# Edits to a minibinder against a bacterial DUF4258 domain-containing protein

The target is a DUF4258 domain-containing protein from Bacteria.

Target sequence: MREVPNQIISLVKDHQVLFSAKARHQLDTGIFDSDDLIHSVLYGQVVKKERDEERAFHYKYTIIGPARSGITIYSCGKIVNLLEKAYFIITFHETR

Starting minibinder sequence: QQQQQLQQQIQQLLQQIQALPPNENTRFLIRMARSIQRIVADPSLSKEERQREAKRILDALDRMKKLVPKSLDYYIEKVKEKVRELGNQ

The two are predicted to dock like this:
Amino acid sequence: MREVPNQIISLVKDHQVLFSAKARHQLDTGIFDSDDLIHSVLYGQVVKKERDEERAFHYKYTIIGPARSGITIYSCGKIVNLLEKAYFIITFHETR
Amino acid sequence: QQQQQLQQQIQQLLQQIQALPPNENTRFLIRMARSIQRIVADPSLSKEERQREAKRILDALDRMKKLVPKSLDYYIEKVKEKVRELGNQ
């Protein structure tokens, strides 16, 4: 497992975060809020780094880390460049 | 004068977006719209620079539209309309 890249840490600390339609729906209907997802990235570890099929030399990150409650969250996200950079959370789920 | 009308229209659109239920996606759209306001207000930009910025912003809004829930499509398209007006000035 590897540390979360400093660029991702900076983005989530600055609340430069976006959620997919699926992830947004899960937040709106589930037990986690966006602060739990941010917490899981800030105190998590990268367990998988894979090439983004849509953009060469860009990566998707699978991060495992705790929600504020301590429940482990498994998330997949990537850095996107809109007008400003953001960390885009594609999917997430609790483990266990 | 046209610039002042555009600034007022962007401010009105910002107020509409700010009235939506707040979440990370709406907050990010607000940040993008505020970045557009800064470009509109910058007197140092030439017409050619404004057109390049307008294209850059339109491309970014199209990318955002592909990423976020479709409930934001209306507002993203409204911001794009104002950006097209920026590029025509």

All structures here are predicted, and every binding outcome is computed from them rather than measured.

## Helices 2 to 4 and the edges of the interface

The first trial puts leucine in place of Ala33 in binder helix 2 and serine in place of Lys70 in helix 4. Neither original residue has steady contact with the target. Predicted binding is improved, and this design becomes the current lead. The new side chains also lack steady contacts, so the interface does not explain the gain.

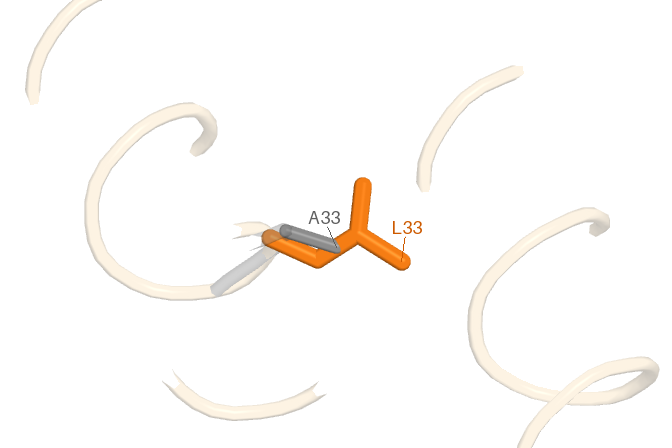
Leucine in place of Ala33, with the old side chain gray and the new one orange; target residues, blue in these close-ups, are too distant to appear. Dashes in these pictures mark polar contacts in a single prediction; the text counts only contacts that most of the models share.

The next trial pairs glycine in place of Asn25 with leucine in place of Met64. Asn25, in helix 2, rests on target Leu18 and hydrogen-bonds to the backbone of Phe19, while Met64, in helix 3, touches target Leu82. The pair is computed to be strongly unfavorable, and no reliable pose emerges. Glycine cannot supply the side-chain hydrogen bond, a plausible cause, although the leucine may also contribute.

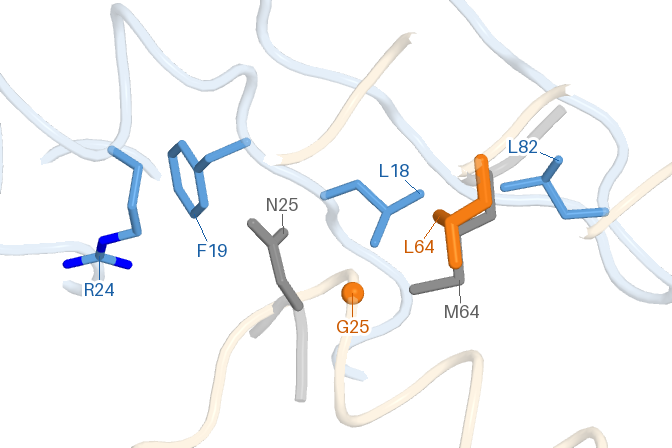
Glycine in place of Asn25 and leucine in place of Met64, laid onto the earlier pose beside target Leu18, Phe19 and Leu82.

Alanine in place of Ser35 alters a helix 2 residue that only grazes target Glu84. Predicted binding is essentially unchanged, and the serine stays. Alanine grazes Glu84 too, while binder Phe28 gains contact with target Lys85 and binder Met32 with target Leu82. The serine hydroxyl appears to contribute little.

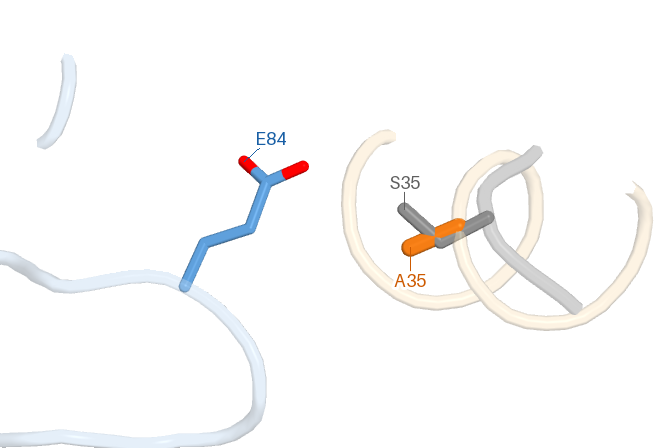
Alanine in place of Ser35, near target Glu84.

Aspartate in place of Glu24 is then combined with glutamate in place of Arg63. Binder Glu24, in helix 2, lies against target Val17 and Phe19, forms a salt bridge with target Arg24 and hydrogen-bonds to Ser34. Arg63, in helix 3, hydrogen-bonds to the backbone of target Asn81. The variant is superior by the score, and both edits are carried forward. Asp24 keeps the Phe19 and Ser34 contacts, while Glu63 touches target Leu82 and forms a salt bridge with target Arg55. The charge reversal plausibly suits that arginine, but this trial cannot apportion the credit.

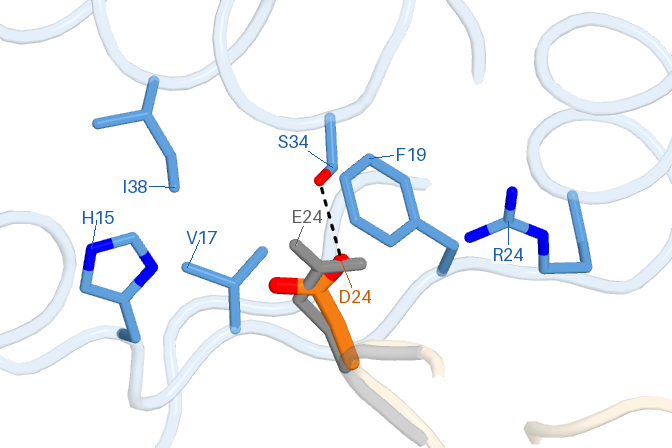
Aspartate in place of Glu24, among target Val17, Phe19, Arg24 and Ser34.

## Around the target loop from Leu82 to Glu84

Glycine in place of Ala60 removes a helix 3 methyl group that sits against target Leu82 and Leu83. Predicted binding is reduced. Glycine scarcely reaches Leu82, and binder Ile36 and Arg56 lose contact with Leu83. The methyl probably fills a small hydrophobic space, and glycine may also loosen the helix.

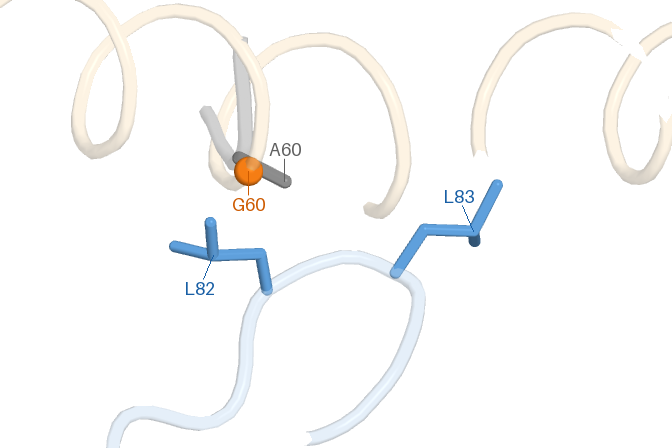
Glycine in place of Ala60, beside target Leu82 and Leu83.

Glutamate in place of Ser35 adds a charge where the serine brushes target Leu83 and Glu84. This design is expected to be a stronger binder and becomes the current lead. Glu35 lies close to the like charge of target Glu84, whose salt bridge switches from binder Arg38 to binder Arg31. Neighboring acids would ordinarily repel, so the contacts offer no clear explanation.

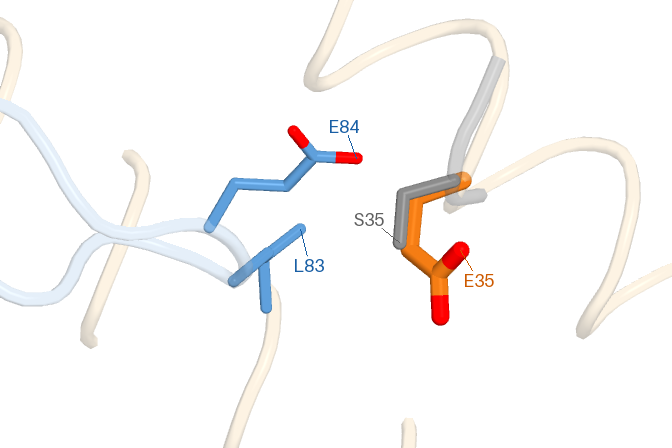
Glutamate in place of Ser35, near target Leu83 and Glu84.

Leucine in place of Phe28 changes a helix 2 residue that spans target Leu18, Leu82, Glu84, Lys85 and Ala86. Predicted binding is sharply reduced. Leucine reaches only Leu18. Two salt bridges also disappear: binder Arg31 to target Glu84, and binder Asp24 to target Arg24, which the current lead makes. The broad aromatic ring seems to tie the target's strand and loop together in a way the smaller side chain cannot.

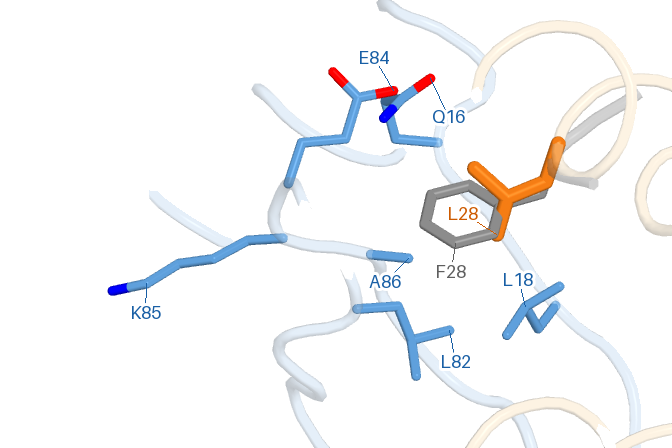
Leucine in place of Phe28, with target Leu18, Leu82, Glu84, Lys85 and Ala86.

Alanine in place of Glu35 removes the acid next to target Glu84. The result is about level by the score, and Glu35 is retained. Alanine lightly touches target Leu83 and Glu84, and the Glu84 salt bridge returns from binder Arg31 to Arg38. Since alanine roughly matches both serine and glutamate, the earlier gain is weak evidence that this position needs a charge.

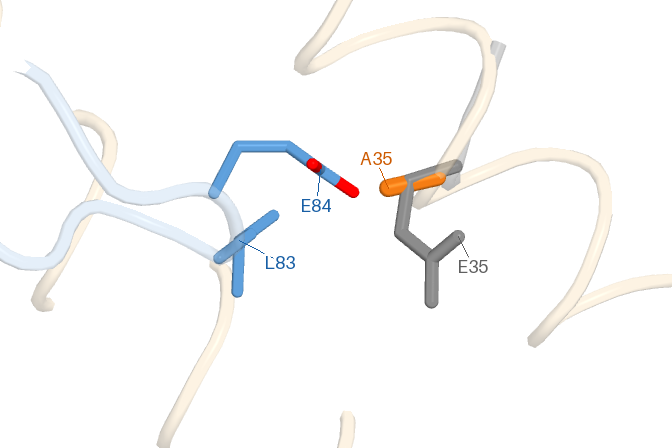
Alanine in place of Glu35, near target Leu83 and Glu84.

## Helix 3, the following loop and their neighbors

One trial combines leucine in place of Met32 with histidine in place of Leu67. Met32, in helix 2, contacts target Leu82 and Leu83, and Leu67, in helix 3, contacts target Val80 and Phe88. The variant is far inferior by the score and has no dependable pose. A polar histidine may suit the hydrophobic patch poorly, or branched leucine may fit less well than flexible methionine.

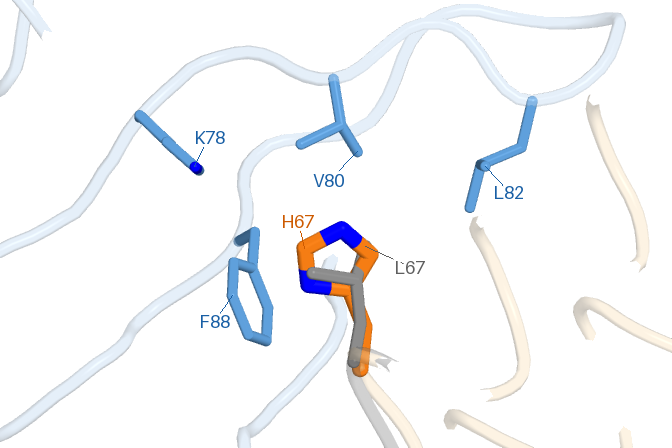
Histidine in place of Leu67, with target Val80, Leu82 and Phe88.

Next come proline in place of Met64 and tryptophan in place of Pro69. In the current lead, Met64 touches target Leu18 and Leu82, and Pro69, in the loop after helix 3, rests on Ala21 and Arg24 of a target helix. These edits are computed to be highly unfavorable, leaving the binder's placement uncertain. Proline could disrupt helix 3 and tryptophan could crowd the target, and either might suffice.

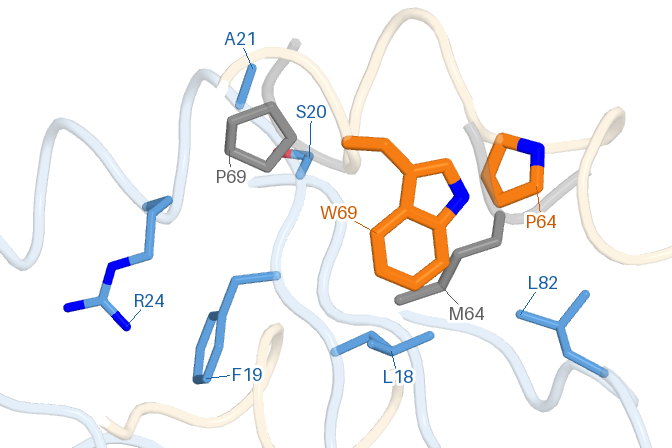
Proline in place of Met64 and tryptophan in place of Pro69, laid onto the earlier pose near target Leu18, Ala21, Arg24 and Leu82.

Phenylalanine in place of Asp24 accompanies valine in place of Leu67. Asp24 engages target Phe19, Arg24 and Ser34, and Leu67 lies on target Val80 and Phe88. The design is expected to be a weaker binder. Phe24 spreads across target His15, Val17, Phe19, Ser34 and Ile38 but makes no salt bridge or hydrogen bond. Val67 keeps Phe88, loses Val80 and forms a backbone hydrogen bond with target Ala21. The added contacts apparently fall short of replacing those lost at the two positions.

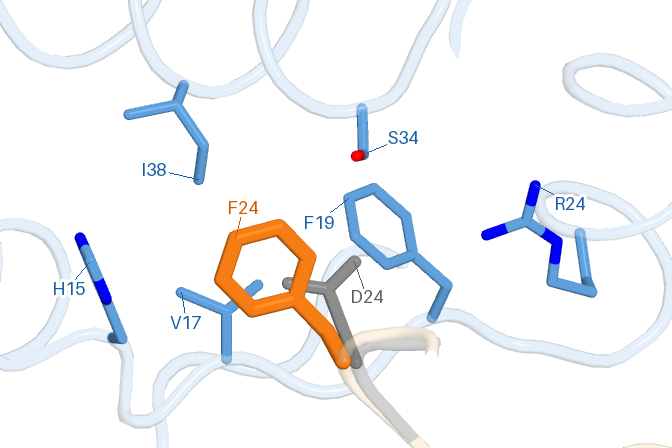
Phenylalanine in place of Asp24, among target His15, Val17, Phe19, Arg24, Ser34 and Ile38.

Valine in place of Ile36 and alanine in place of Pro69 shrink two side chains. Ile36, in helix 2, touches target Leu83, and Pro69 touches target Ala21 and Arg24. Predicted binding is reduced. Val36 has no steady contact, and Ala69 only skims Ala21. Thinner packing at either site could account for the decline, despite a new backbone hydrogen bond between binder Val68 and target Ala21.

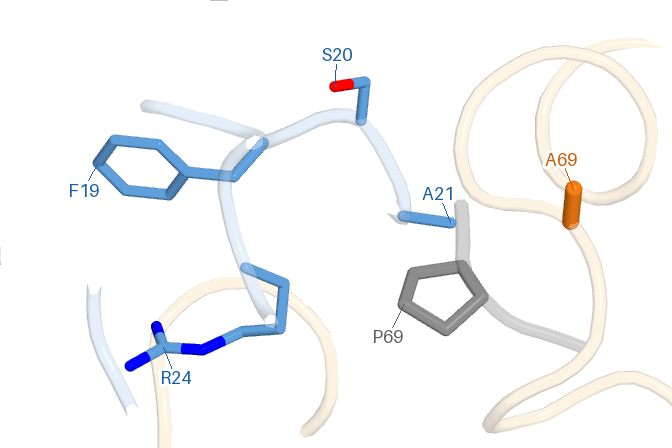
Alanine in place of Pro69, near target Ala21 and Arg24.

## The start of helix 2 and the target strand at Leu18 and Phe19

Glutamate in place of Asp24 restores the starting residue where aspartate contacts target Phe19, Arg24 and Ser34. The edit is computed to be unfavorable. Glutamate keeps all those interactions and adds target Val17, but binder Phe28 loses target Lys85 and binder Met64 loses target Leu18. The shorter acid may let the rest of the binder seat more closely, which suggests that it contributed to the earlier gain alongside Glu63.

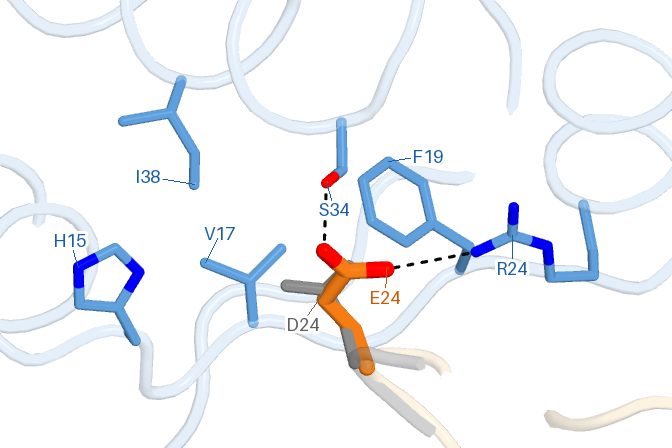
Glutamate in place of Asp24, with target Val17, Phe19, Arg24 and Ser34.

Asparagine in place of Asp24 keeps the shape but removes the charge that pairs with target Arg24. The variant is expected to be a much weaker binder. Asn24 retains target Phe19 and Ser34 but has no salt bridge, and the same Phe28 and Met64 contacts lapse as with glutamate. Charge therefore seems important, and asparagine lacks the broad surface with which phenylalanine may have partly compensated.

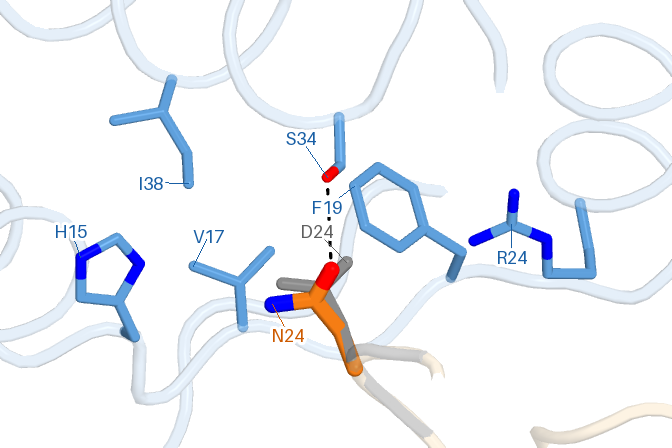
Asparagine in place of Asp24, with target Phe19, Arg24 and Ser34.

Alanine in place of Asp24 is tried with methionine in place of Asn25. Between them, the original residues make the salt bridge to target Arg24 and the hydrogen bonds to target Ser34 and the Phe19 backbone. Predicted binding is greatly reduced, and the model settles on no trustworthy pose. Neither new side chain can replace those polar links, which probably help position helix 2.

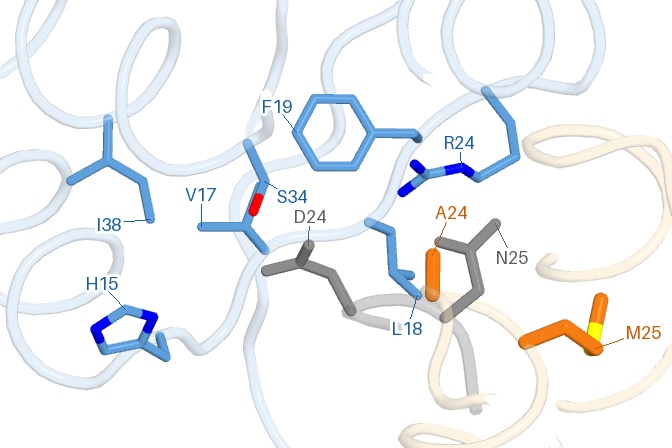
Alanine in place of Asp24 and methionine in place of Asn25, laid onto the earlier pose near target Leu18, Phe19, Arg24 and Ser34.

Another trial puts aspartate in place of Asn25, the partner of target Leu18 and the Phe19 backbone, and tyrosine in place of Leu67, the partner of target Val80 and Phe88. It is markedly inferior by the score. Asp25 gives up the backbone hydrogen bond and pairs with target Arg24, while binder Asp24 loses its bonds to target Arg24 and Ser34. Tyr67 still reaches Val80 and Phe88. The adjacent acids may compete for one arginine, though the tyrosine could share responsibility.

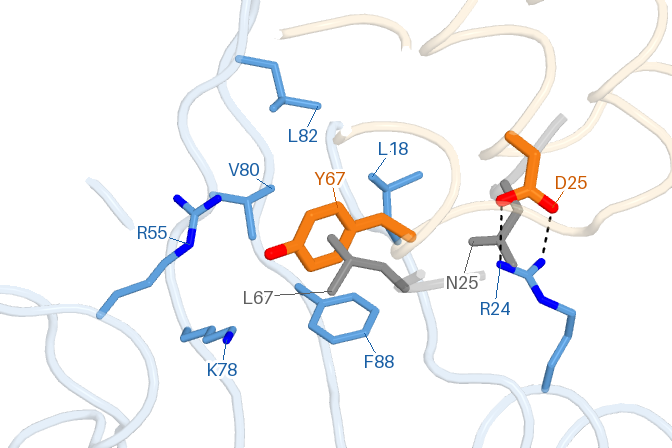
Tyrosine in place of Leu67 and aspartate in place of Asn25, with target Leu18, Arg24, Val80 and Phe88.

Tyrosine in place of Leu67 is also paired with leucine in place of Ile57. Leu67 meets target Val80 and Phe88, and Ile57, in helix 3, meets target Leu83. The combination is computed to be strongly unfavorable. Leu57 keeps Leu83, but Tyr67 leaves Val80 and lies on Leu18, Leu82 and Phe88, while binder Met64 loses both Leu18 and Leu82. The large ring may displace the methionine. Tyrosine is common to both of these trials, although neither isolates it.

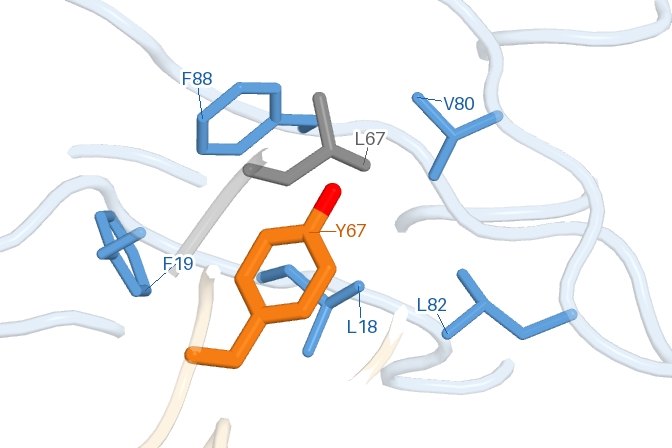
Tyrosine in place of Leu67, with the old binder laid onto the new pose near target Leu18, Val80, Leu82 and Phe88.

Phenylalanine in place of Asn25, as a single edit, replaces the amide that touches target Leu18 and bonds to the Phe19 backbone. Predicted binding is greatly reduced. The pose shifts, bringing Phe25 onto target Leu82 and Phe88. Binder Asp24 takes over the Phe19 backbone bond and loses target Ser34, and binder Arg27 approaches the like charge of target Arg24. A small hydrogen-bonding side chain at position 25 seems to keep the binder in register.

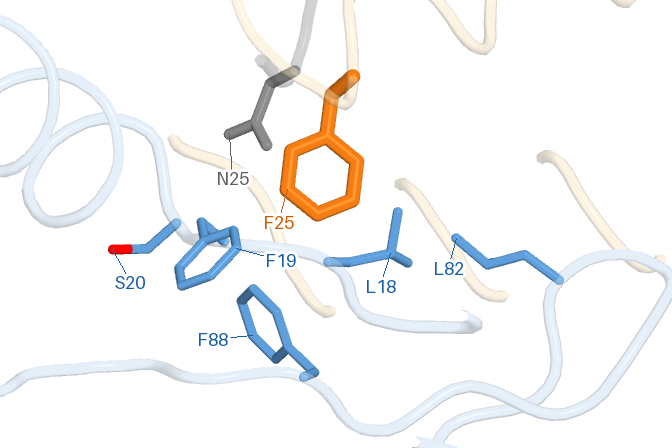
Phenylalanine in place of Asn25, with the old binder laid onto the new pose near target Leu18, Phe19, Leu82 and Phe88.

Serine in place of Asn23 is combined with histidine in place of Glu35. Asn23, in the loop before helix 2, rests against target Arg24, and Glu35 lies near target Glu84. The design is expected to be a far weaker binder. Both new residues make only glancing contact, binder Asp24 loses its salt bridge, and binder Ile36 leaves target Leu83. Asn23 may help hold the target arginine in position, but an effect of histidine cannot be excluded.

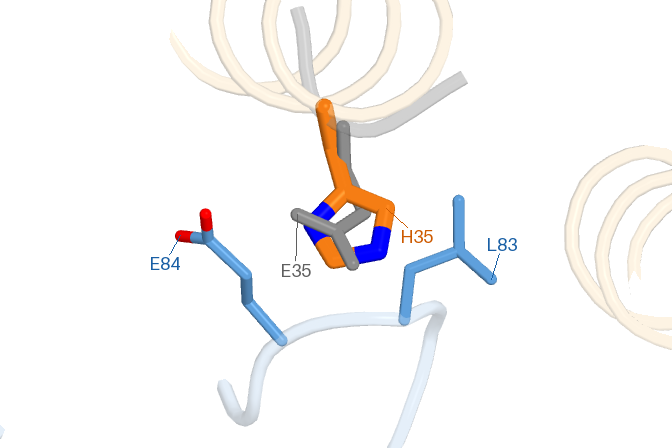
Histidine in place of Glu35, near target Leu83 and Glu84.

## The complete interface

The best design overall carries Asp24, Leu33, Glu35, Glu63 and Ser70. It is far superior to the starting design by the score, and its interface is predicted with confidence.

Final sequence: QQQQQLQQQIQQLLQQIQALPPNDNTRFLIRMLREIQRIVADPSLSKEERQREAKRILDALDEMKKLVPSSLDYYIEKVKEKVRELGNQ

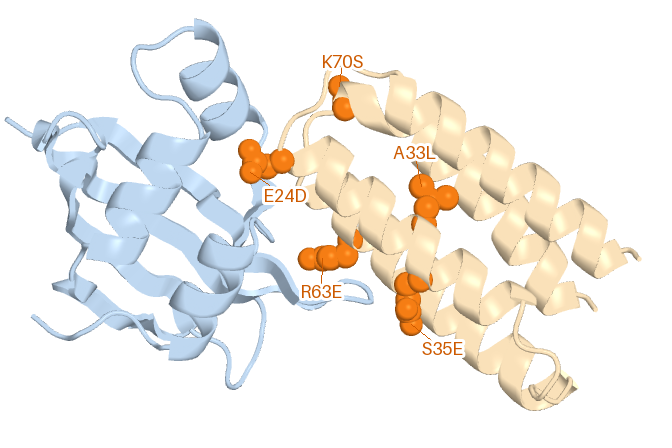
The final complex, with the target pale blue, the binder pale orange and the side chains that differ from the start as orange spheres.

The predictions favor a precise polar anchor at the start of binder helix 2. Position 24 does best as a short acid that reaches target Arg24 and Ser34. Position 25 favors asparagine, bonded to the target's Phe19 backbone, and Asn23 may support the arrangement.

They also favor close hydrophobic packing, with an aromatic ring at binder position 28 spanning target Leu18 and the region from Leu82 to Ala86. Binder Met32, Ile36, Ile57, Ala60 and Met64 surround target Leu82 and Leu83, Leu67 covers target Val80 and Phe88, and Pro69 meets target Ala21 and Arg24. Of these, only Phe28 and Ala60 are tested singly. At the rim, binder Glu63 and Arg31 complement target Arg55 and Glu84, although their individual value is unresolved, and position 35 accepts alanine about as well as glutamate.

The predictions argue against lengthening or neutralizing the acid at binder position 24, putting a bulky ring at 25, and shrinking the side chain at 28 or 60. On the less direct evidence of paired edits, they also disfavor other replacements of Asn25, proline within helix 3, and polar or larger rings at 67.